The target is a gamma-glutamylcyclotransferase AIG2-like domain-containing protein from Bacteroidota: MVHLFSYGTLQKEQVQLETFGRLLEGEKDILTGYTMKMVEITDPEVLRKSNQKYHPILELSGDSSDEVEGMLFEVTEEEILRADEYEVDDYKRIETVFKSGKKGFIYVAK

The starting binder is a nanobody: QVQLVETGGGLVQPGGSLRLSCTASGFTFGDYNMHWVRQAPGKGLEWLSSILKKSGFTSYADSVKGRFTISRDNAKNTLYLQMNSLQPDDTAVYFCARFVGGIDFGYYDYWGQGTQVTVSS

In silico complex, binder last:
């Protein structure tokens, strides 16, 4: 089992089912050195068929006092490879240490 | 122009089978994870199944697991949903949807027009 940090939609149970085919186990944790911003979804078709008006993005700040709250989920190594397939080409997976002291993965901009 | 076109719906008796197709154009189909969703009369959207672009890994909602099979043929730019053991509760408009945005902020940016499936005696 490895850890995968979520600051966005993966925290929703429905998204966990869509992505991994199961509900995930996890606990709250904090990512330091990043800020989170919410970006408005403006496409009328997305808005009409989705209840989602905003999505989060992570921005590297370089300031350890900046914190992003999220969930650190337990996933299998096979599941992390499936997560890689879901991620956009502009992002890469890195391993870091969260405020709890646990190691885990996040996706950040290349 | 991105287009997704669903076909293969129709009227079928309980216990029957249908095979839905979704033909993609205007984008590189093999670069995208694809999902099937449906909307029953008077209800919201229900996710049914997903298939990954590279590995071909599939996932299913509990309501269809064991009865429905998602597949894709990237050479033909086509997504499929084989539906077996259909019941009246499966009556809905079925859509294919292109998944984008990533694991933690993903959404569907394009949908087909849908194909009607009606399960009735």
């Amino acid at each position: 089992m490895v850890h995968l940090f979520s600051y966005g939609t993966l925290q929703k149970e429905q998204v966990q089912l869509e992505t991994f085919g199961r509900l995930l186990e996890g606990e709250k944790d904090i990512l330091t050195g990043y800020t989170m911003k919410m970006v408005e979804i403006t496409d009328p078709e997305v808005l009409r068929k989705s209840n989602q008006k905003y999505h989060p993005i992570l921005e590297l700040s370089g300031d350890s006092s900046d914190e992003v709250e999220g969930m650190l989920f337990e996933v299998t190594e096979e599941e992390i490879l499936r997560a890689d397939e879901y991620e956009v080409d502009d992002y890469k997976r890195i391993e870091t240490v969260f405020k709890s002291g646990k190691k885990g993965f996040i996706y950040v901009a290349k | 122009q991105v287009q997704l076109v669903e076909t293969g719906g129709g009227l079928v008796q309980p216990g029957g089978s249908l095979r839905l197709s979704c033909t993609a154009s205007g984008f590189t189909f093999g670069d995208y994870n694809m999902h099937w969703v449906r909307q029953a009369p008077g209800k919201g959207l229900e996710w049914l199944s997903s298939i990954l672009k590279k590995s071909g890994f599939t996932s299913y909602a509990d309501s269809v697991k064991g009865r429905f099979t998602i597949s894709r043929d990237n050479a033909k730019n086509t997504l499929y949903l084989q539906m077996n053991s259909l019941q009246p509760d499966d009556t809905a408009v079925y859509f294919c949807a292109r998944f984008v945005g990533g694991i933690d902020f993903g959404y569907y940016d394009y949908w087909g027009q849908g194909t009607q499936v009606t399960v009735s005696s």

The site takes in the target's stretch from S6 to L10, a helix carrying R82, E85 and Y86, and a helical patch around E18. The binder's CDR3 reaches the first of these, CDR2 lies along the second, and framework W47 rests on the third. Numbering is sequential along each chain and follows no antibody scheme.

Every structure and every effect on binding here is computed, not measured. Each mutant is built from the incumbent, the best design so far, and compared with it.

## Mutant 1: D104T

Q: Should we expect D104T to leave binding intact, or change it?

A: Change it, for the worse, the prediction says. In CDR3, D104 hydrogen-bonds to target S6 and to the target backbone from Y7 through L10. Threonine is branched close to the backbone and probably cannot reproduce that network, though the mutant yields no reliable pose in which to check.

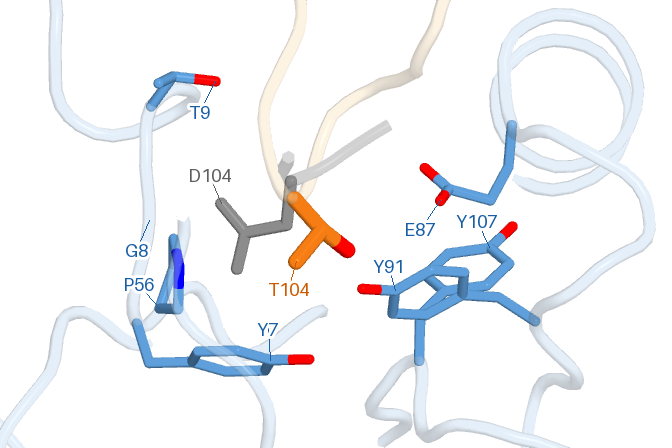
D104T is shown with the old side chain in gray, the new one in orange and target residues, including Y7, G8 and T9, in blue. The close-ups each come from a single predicted structure, whose polar contacts are dashed; a bond that most other predictions lack is treated as absent in the text.

## Mutant 2: F57K

Q: Is binding lost with F57K?

A: Yes, predicted binding declines sharply. The ring of F57, in CDR2, lies against target R82. Lysine would remove that flat surface and bring one positive charge close to another. This is an inference, since the mutant cannot be placed on the target with confidence.

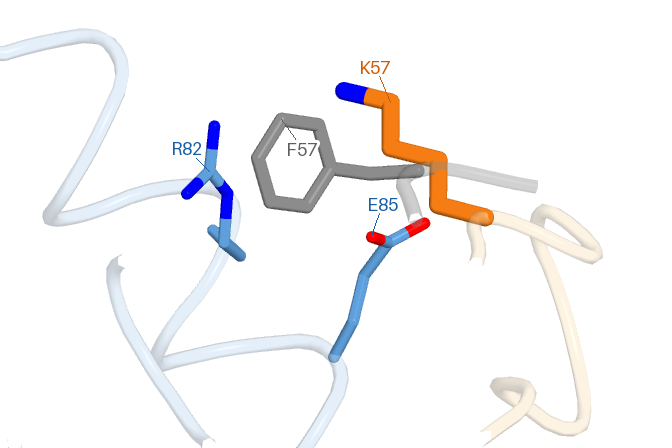
F57K is shown with target R82 and E85.

## Mutant 3: S59R+Y108F

Q: Is this a worse binder than the incumbent after S59R+Y108F?

A: No, it is predicted to bind about the same. In CDR2, S59 only grazes the target, whereas R59 hydrogen-bonds to the backbone of target T19 and F20. CDR3 position 108 stays marginal. Binder S50 loses its bond to target E18, among other losses that may offset the gains. Neither swap is kept.

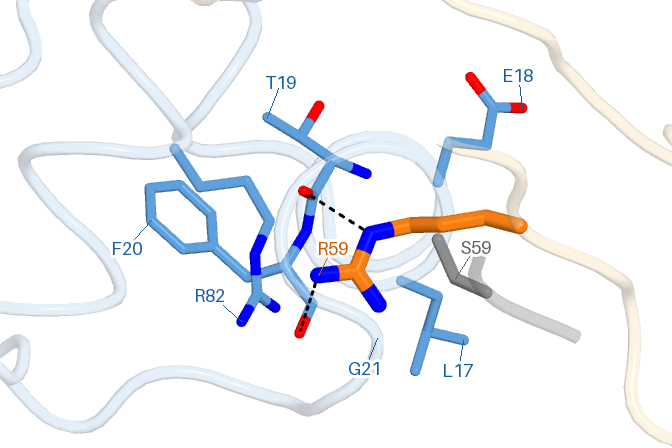
S59R is shown with target E18, T19, F20 and G21.

## Mutant 4: F105Q

Q: Does F105Q leave binding intact, or change it?

A: It leaves predicted binding intact. In CDR3, F105 rests against target H55 and Y91. Glutamine keeps the H55 contact, meets target P56 and hydrogen-bonds to target Y7, so an aromatic ring seems optional here. With no clear gain, F105 stays.

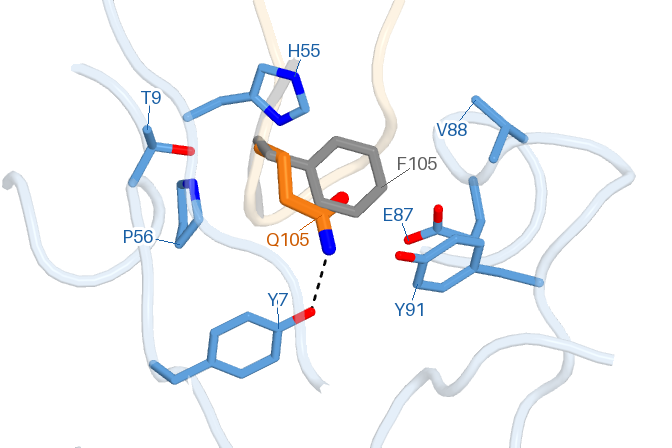
F105Q is shown with target Y7, H55, P56 and Y91.

## Mutant 5: D104N

Q: Is binding lost with D104N?

A: No, predicted binding is gained, and this mutant becomes the incumbent. Asparagine retains the side-chain bonds to target S6, Y7 and G8, while giving up those to the T9 and L10 backbone. Elsewhere, binder K53 gains a salt bridge to target D89. A neutral amide may cost less to bury than a carboxylate of nearly the same shape.

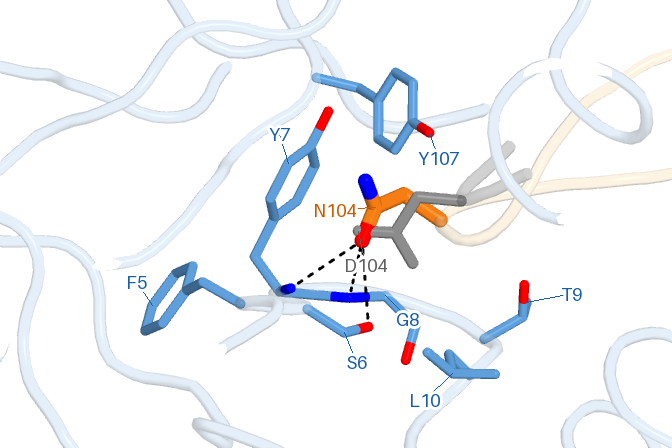
D104N is shown with target S6, Y7, G8, T9 and L10.

## Mutant 6: L52T

Q: Does L52T make a worse binder than the incumbent?

A: No, it is predicted to bind better, and L52T is carried forward with D104N. In CDR2, leucine lies against target R82, E85 and Y86. Threonine still touches the latter two and adds a hydrogen bond to E85, while binder H35 regains a bond to target Y86. A small hydroxyl-bearing residue plausibly suits the acidic neighbour better than a hydrocarbon does.

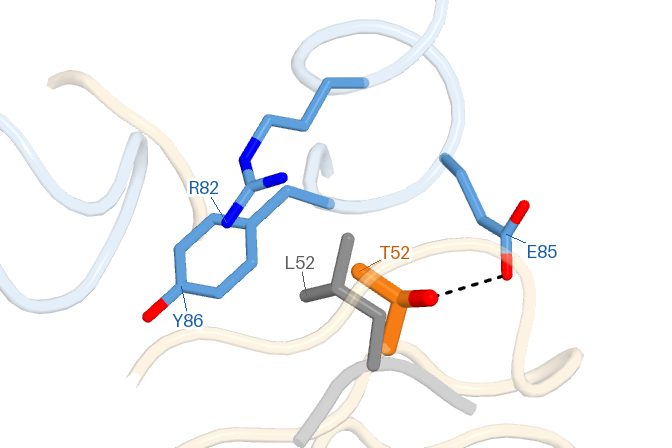
L52T is shown with target R82, E85 and Y86.

## Mutant 7: G102L

Q: Should we expect G102L to leave binding intact, or change it?

A: Change it, and the prediction is much worse. G102, in CDR3, passes lightly by target Y86, E87 and V88. No trustworthy pose emerges with leucine. Glycine may be needed because space is tight, or because the loop takes a bend that other residues resist.

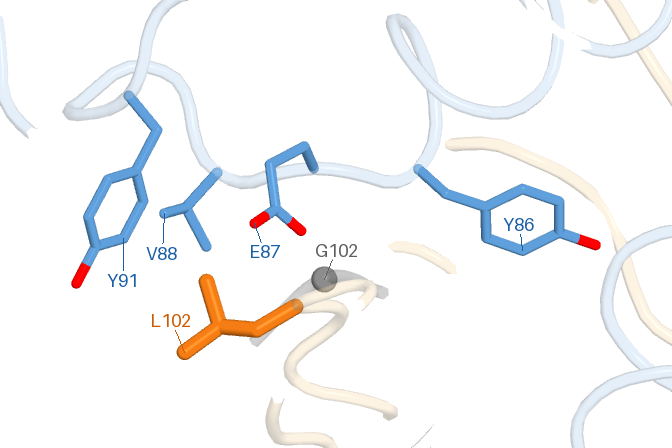
G102L is shown with target Y86, E87, V88 and Y91.

## Mutant 8: H35N

Q: Do we lose binding with H35N?

A: Yes, computed binding declines. H35, in CDR1, touches target E18 and hydrogen-bonds to target Y86. Asparagine makes no lasting contact, probably because it is too short. A new bond from binder Y108 to target E18 does not appear to compensate.

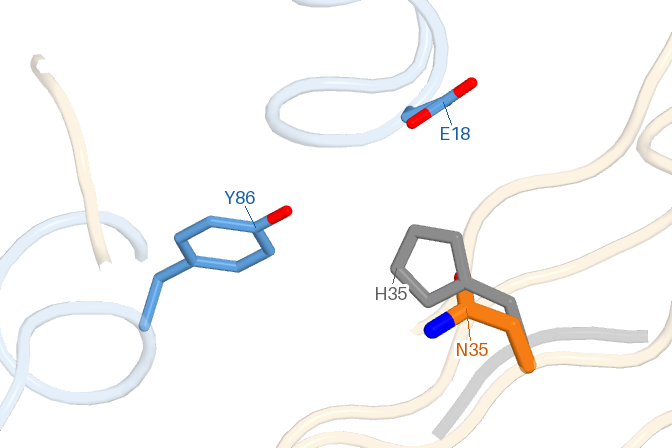
H35N is shown with target E18 and Y86.

## Mutant 9: K54R

Q: Is the binder worse than the incumbent after K54R?

A: No, modelled binding is about the same, and the swap is not kept. K54, in CDR2, leans on target E85 and bonds to it through the binder's backbone. Arginine only brushes target E85 and D89. Keeping a positive charge near these acids may be enough.

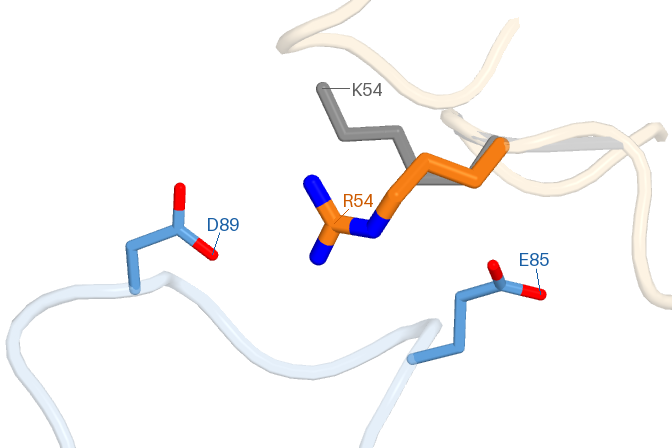
K54R is shown with target E85 and D89.

## Mutant 10: G102H

Q: Will G102H leave binding as it is, or change it?

A: Change it, with a large predicted loss. Histidine presses against target E87 and Y91, where glycine makes little contact of any kind. Those added contacts do not explain the loss, but as with leucine, a side chain here may strain the loop.

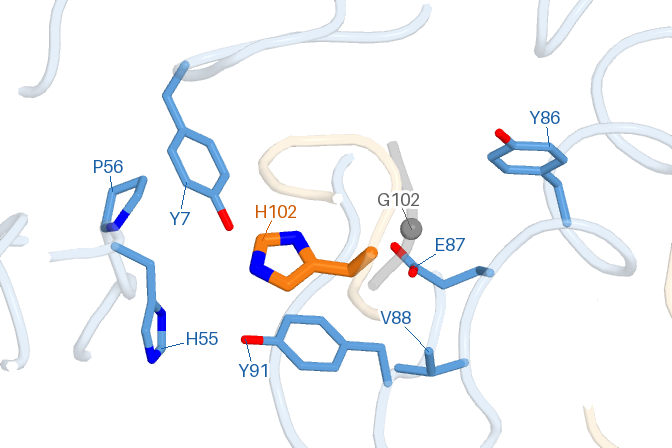
G102H is shown with target Y86, E87, V88 and Y91.

## Mutant 11: F99W

Q: Is binding lost with F99W?

A: Yes, predicted binding falls steeply. F99, in CDR3, sits against target Y86. Tryptophan keeps that contact and even adds a hydrogen bond to it, so the contacts alone give no reason for the fall. Perhaps the larger ring crowds a spot that binder H35 and T52 also approach.

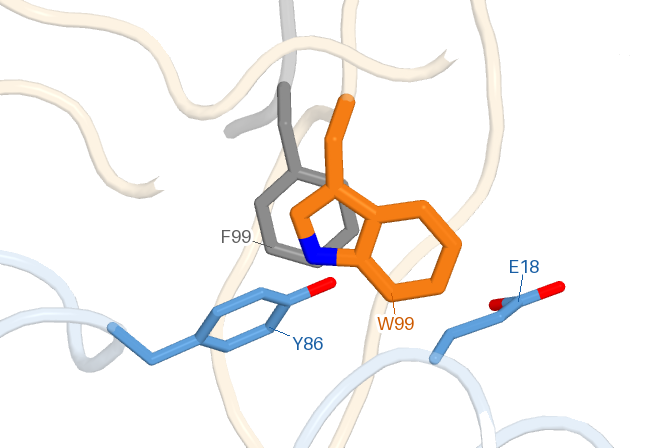
F99W is shown with target E18 and Y86.

## Mutant 12: T58L

Q: Does T58L leave us with a worse binder than the incumbent?

A: Yes, it is predicted to bind worse. The backbone of T58, in CDR2, hydrogen-bonds to target R82. Leucine holds no stable contact, and neighbouring F57 loses touch with target L81 and E85. Threonine may help hold this stretch of backbone in position.

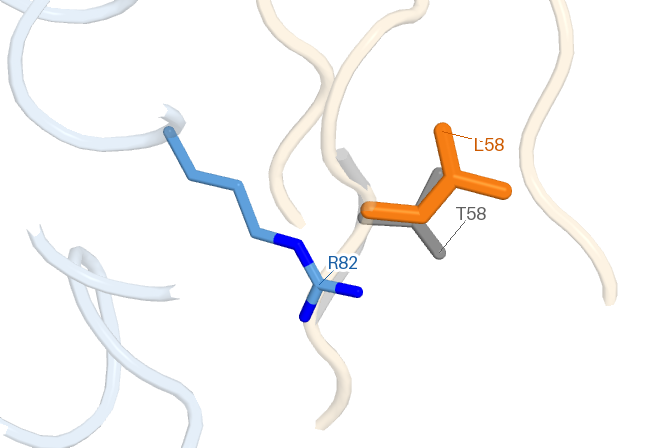
T58L is shown with target R82.

## Mutant 13: H35M

Q: Should we expect H35M to preserve binding, or change it?

A: Change it, for the worse in the prediction. Methionine reaches target Y86, but it loses histidine's hydrogen bond there and the contact with target E18. Taken with H35N, this suggests that the position needs both reach and a polar group.

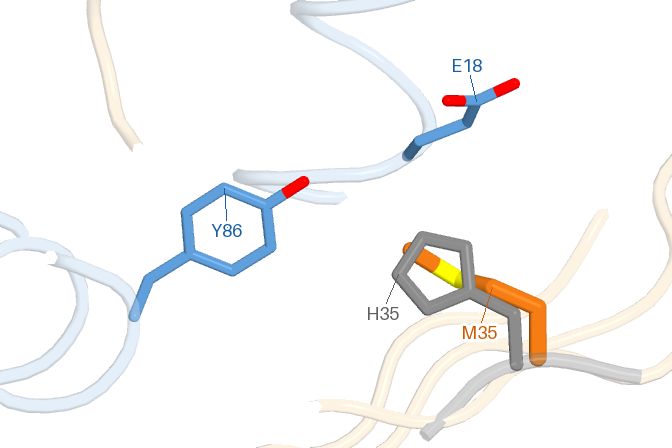
H35M is shown with target E18 and Y86.

## Mutant 14: S55E

Q: Is binding lost with S55E?

A: No, predicted binding is preserved. We might expect repulsion from target E85, but this CDR2 position bonds to E85 through its backbone, which glutamate does too. The new charge can presumably point toward solvent. The incumbent keeps S55.

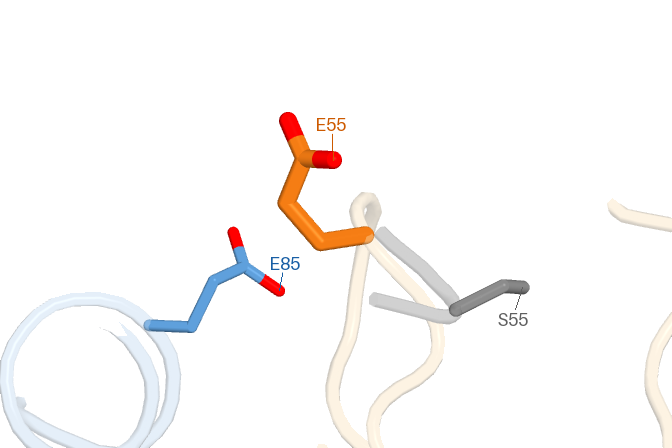
S55E is shown with target E85.

## Mutant 15: F105G

Q: Is this a worse binder than the incumbent after F105G?

A: Yes, it is computed to bind worse. Glycine gives up the contact with target H55 and the backbone bond to target T9, and binder I103 and N104 lose hydrogen bonds too. Since glutamine is tolerated in an earlier background, the likely need is a side chain long enough to reach H55 and steady the loop.

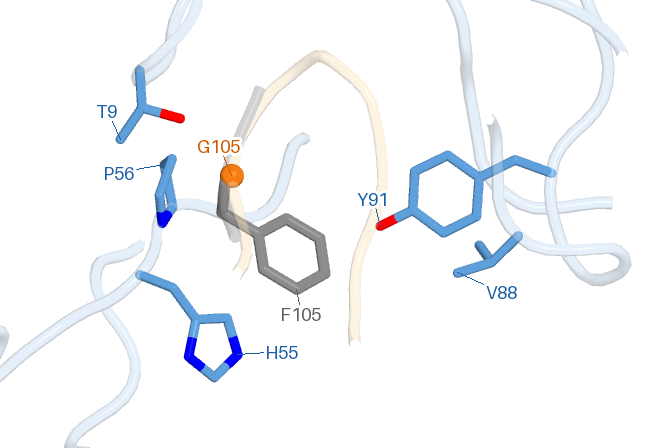
F105G is shown with target T9, H55 and P56.

## Mutant 16: G102Y+N104D

Q: Does G102Y+N104D leave binding intact, or change it?

A: It changes predicted binding greatly, for the worse. Tyrosine reaches target P56 and Y91, and aspartate restores its original bonds, but binder I103, between them, loses its hold on target L10. We cannot apportion the loss, although earlier mutants favor both glycine at 102 and asparagine at 104.

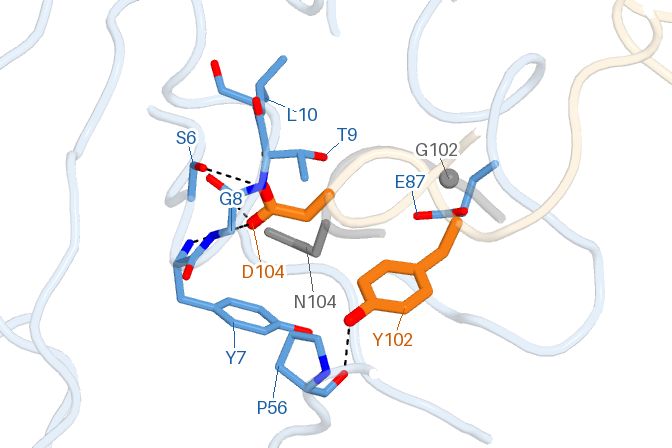
G102Y+N104D is shown with target S6 through L10, P56 and E87.

## Mutant 17: I103F

Q: Do we lose binding with I103F?

A: Yes, modelled binding drops heavily. In CDR3, I103 nestles among target L10, A83 and Y107. Phenylalanine touches these and also target T19, F20, Y86 and E87, yet binder H35 and T58 lose their bonds to target Y86 and R82. The ring may overfill the pocket and shift the rest of the binder.

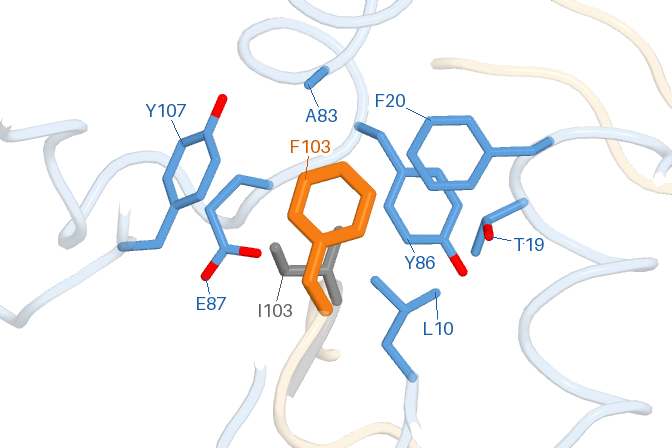
I103F is shown with target L10, F20, A83, Y86 and Y107.

## Mutant 18: K54R+I103L

Q: Is the binder worse than the incumbent after K54R+I103L?

A: No, it is predicted to bind better, and both swaps enter the incumbent. R54 forms a salt bridge with target D89. L103 keeps contact with target A83 and Y107, adds Y86 and E87, and bonds through its backbone to target T9 and E87. K54R alone changes little, which points toward leucine's fit, but I103L is not tried alone and the two may cooperate.

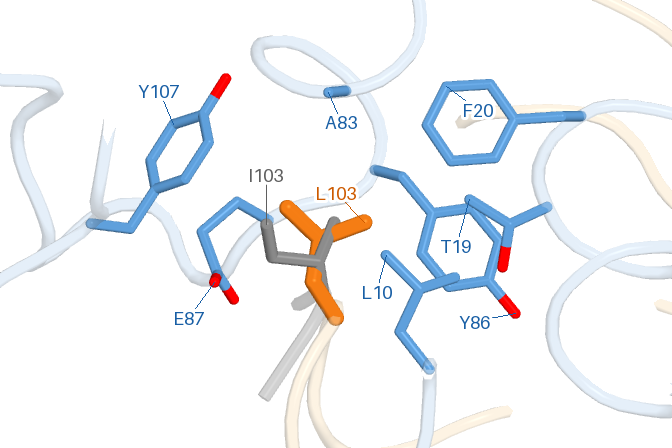
I103L is shown with target L10, A83, Y86, E87 and Y107.

## Mutant 19: F57S+T58K

Q: Should we expect F57S+T58K to leave binding intact, or change it?

A: Change it, and the prediction is far worse. Serine hydrogen-bonds to target R82, but the ring's packing across target L81, R82 and E85 is gone. K58 scarcely meets R82, and binder S59 loses its bond to it. Either swap could be responsible, since each position also suffers when changed alone to another residue.

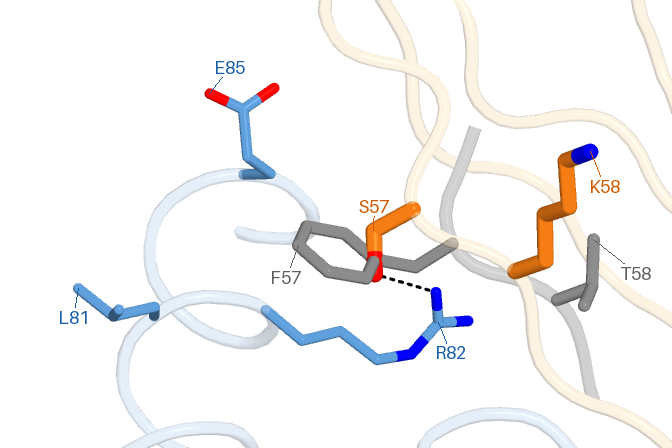
F57S+T58K is shown with target L81, R82 and E85.

## What the target wants

The best design carries L52T+K54R+I103L+D104N and is predicted, with a confident interface, to bind far better than the start: QVQLVETGGGLVQPGGSLRLSCTASGFTFGDYNMHWVRQAPGKGLEWLSSITKRSGFTSYADSVKGRFTISRDNAKNTLYLQMNSLQPDDTAVYFCARFVGGLNFGYYDYWGQGTQVTVSS

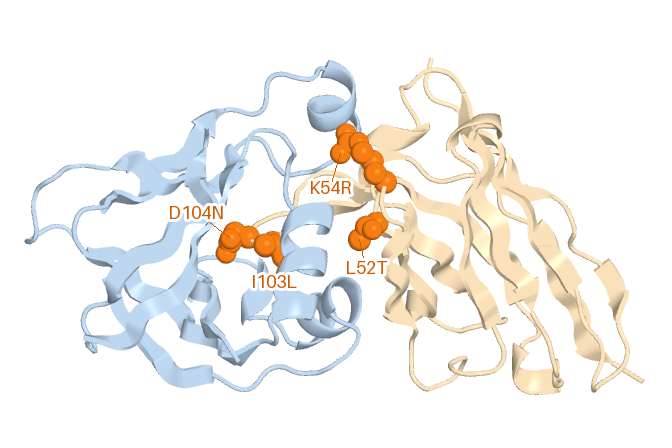
The whole final complex is shown with the target in pale blue, the binder in pale orange and the side chains that differ from the start as orange spheres.

In CDR3, the predictions favor glycine at 102, a medium aliphatic residue such as leucine at 103, and a neutral amide at 104 to bond with target S6 through T9. Position 105 accepts phenylalanine or glutamine, both of which reach target H55.

Around target Y86, they favor the binder's histidine at 35 and phenylalanine at 99. In CDR2, they favor threonine at 52 to bond with target E85, positive side chains at 53 and 54 near target D89, and phenylalanine at 57 with threonine at 58 against target R82.

The predictions argue against added bulk at binder positions 99, 102 and 103, even when it brings more contacts. They also disfavor threonine at 104, glycine at 105, and giving up the ring at 35 or 57.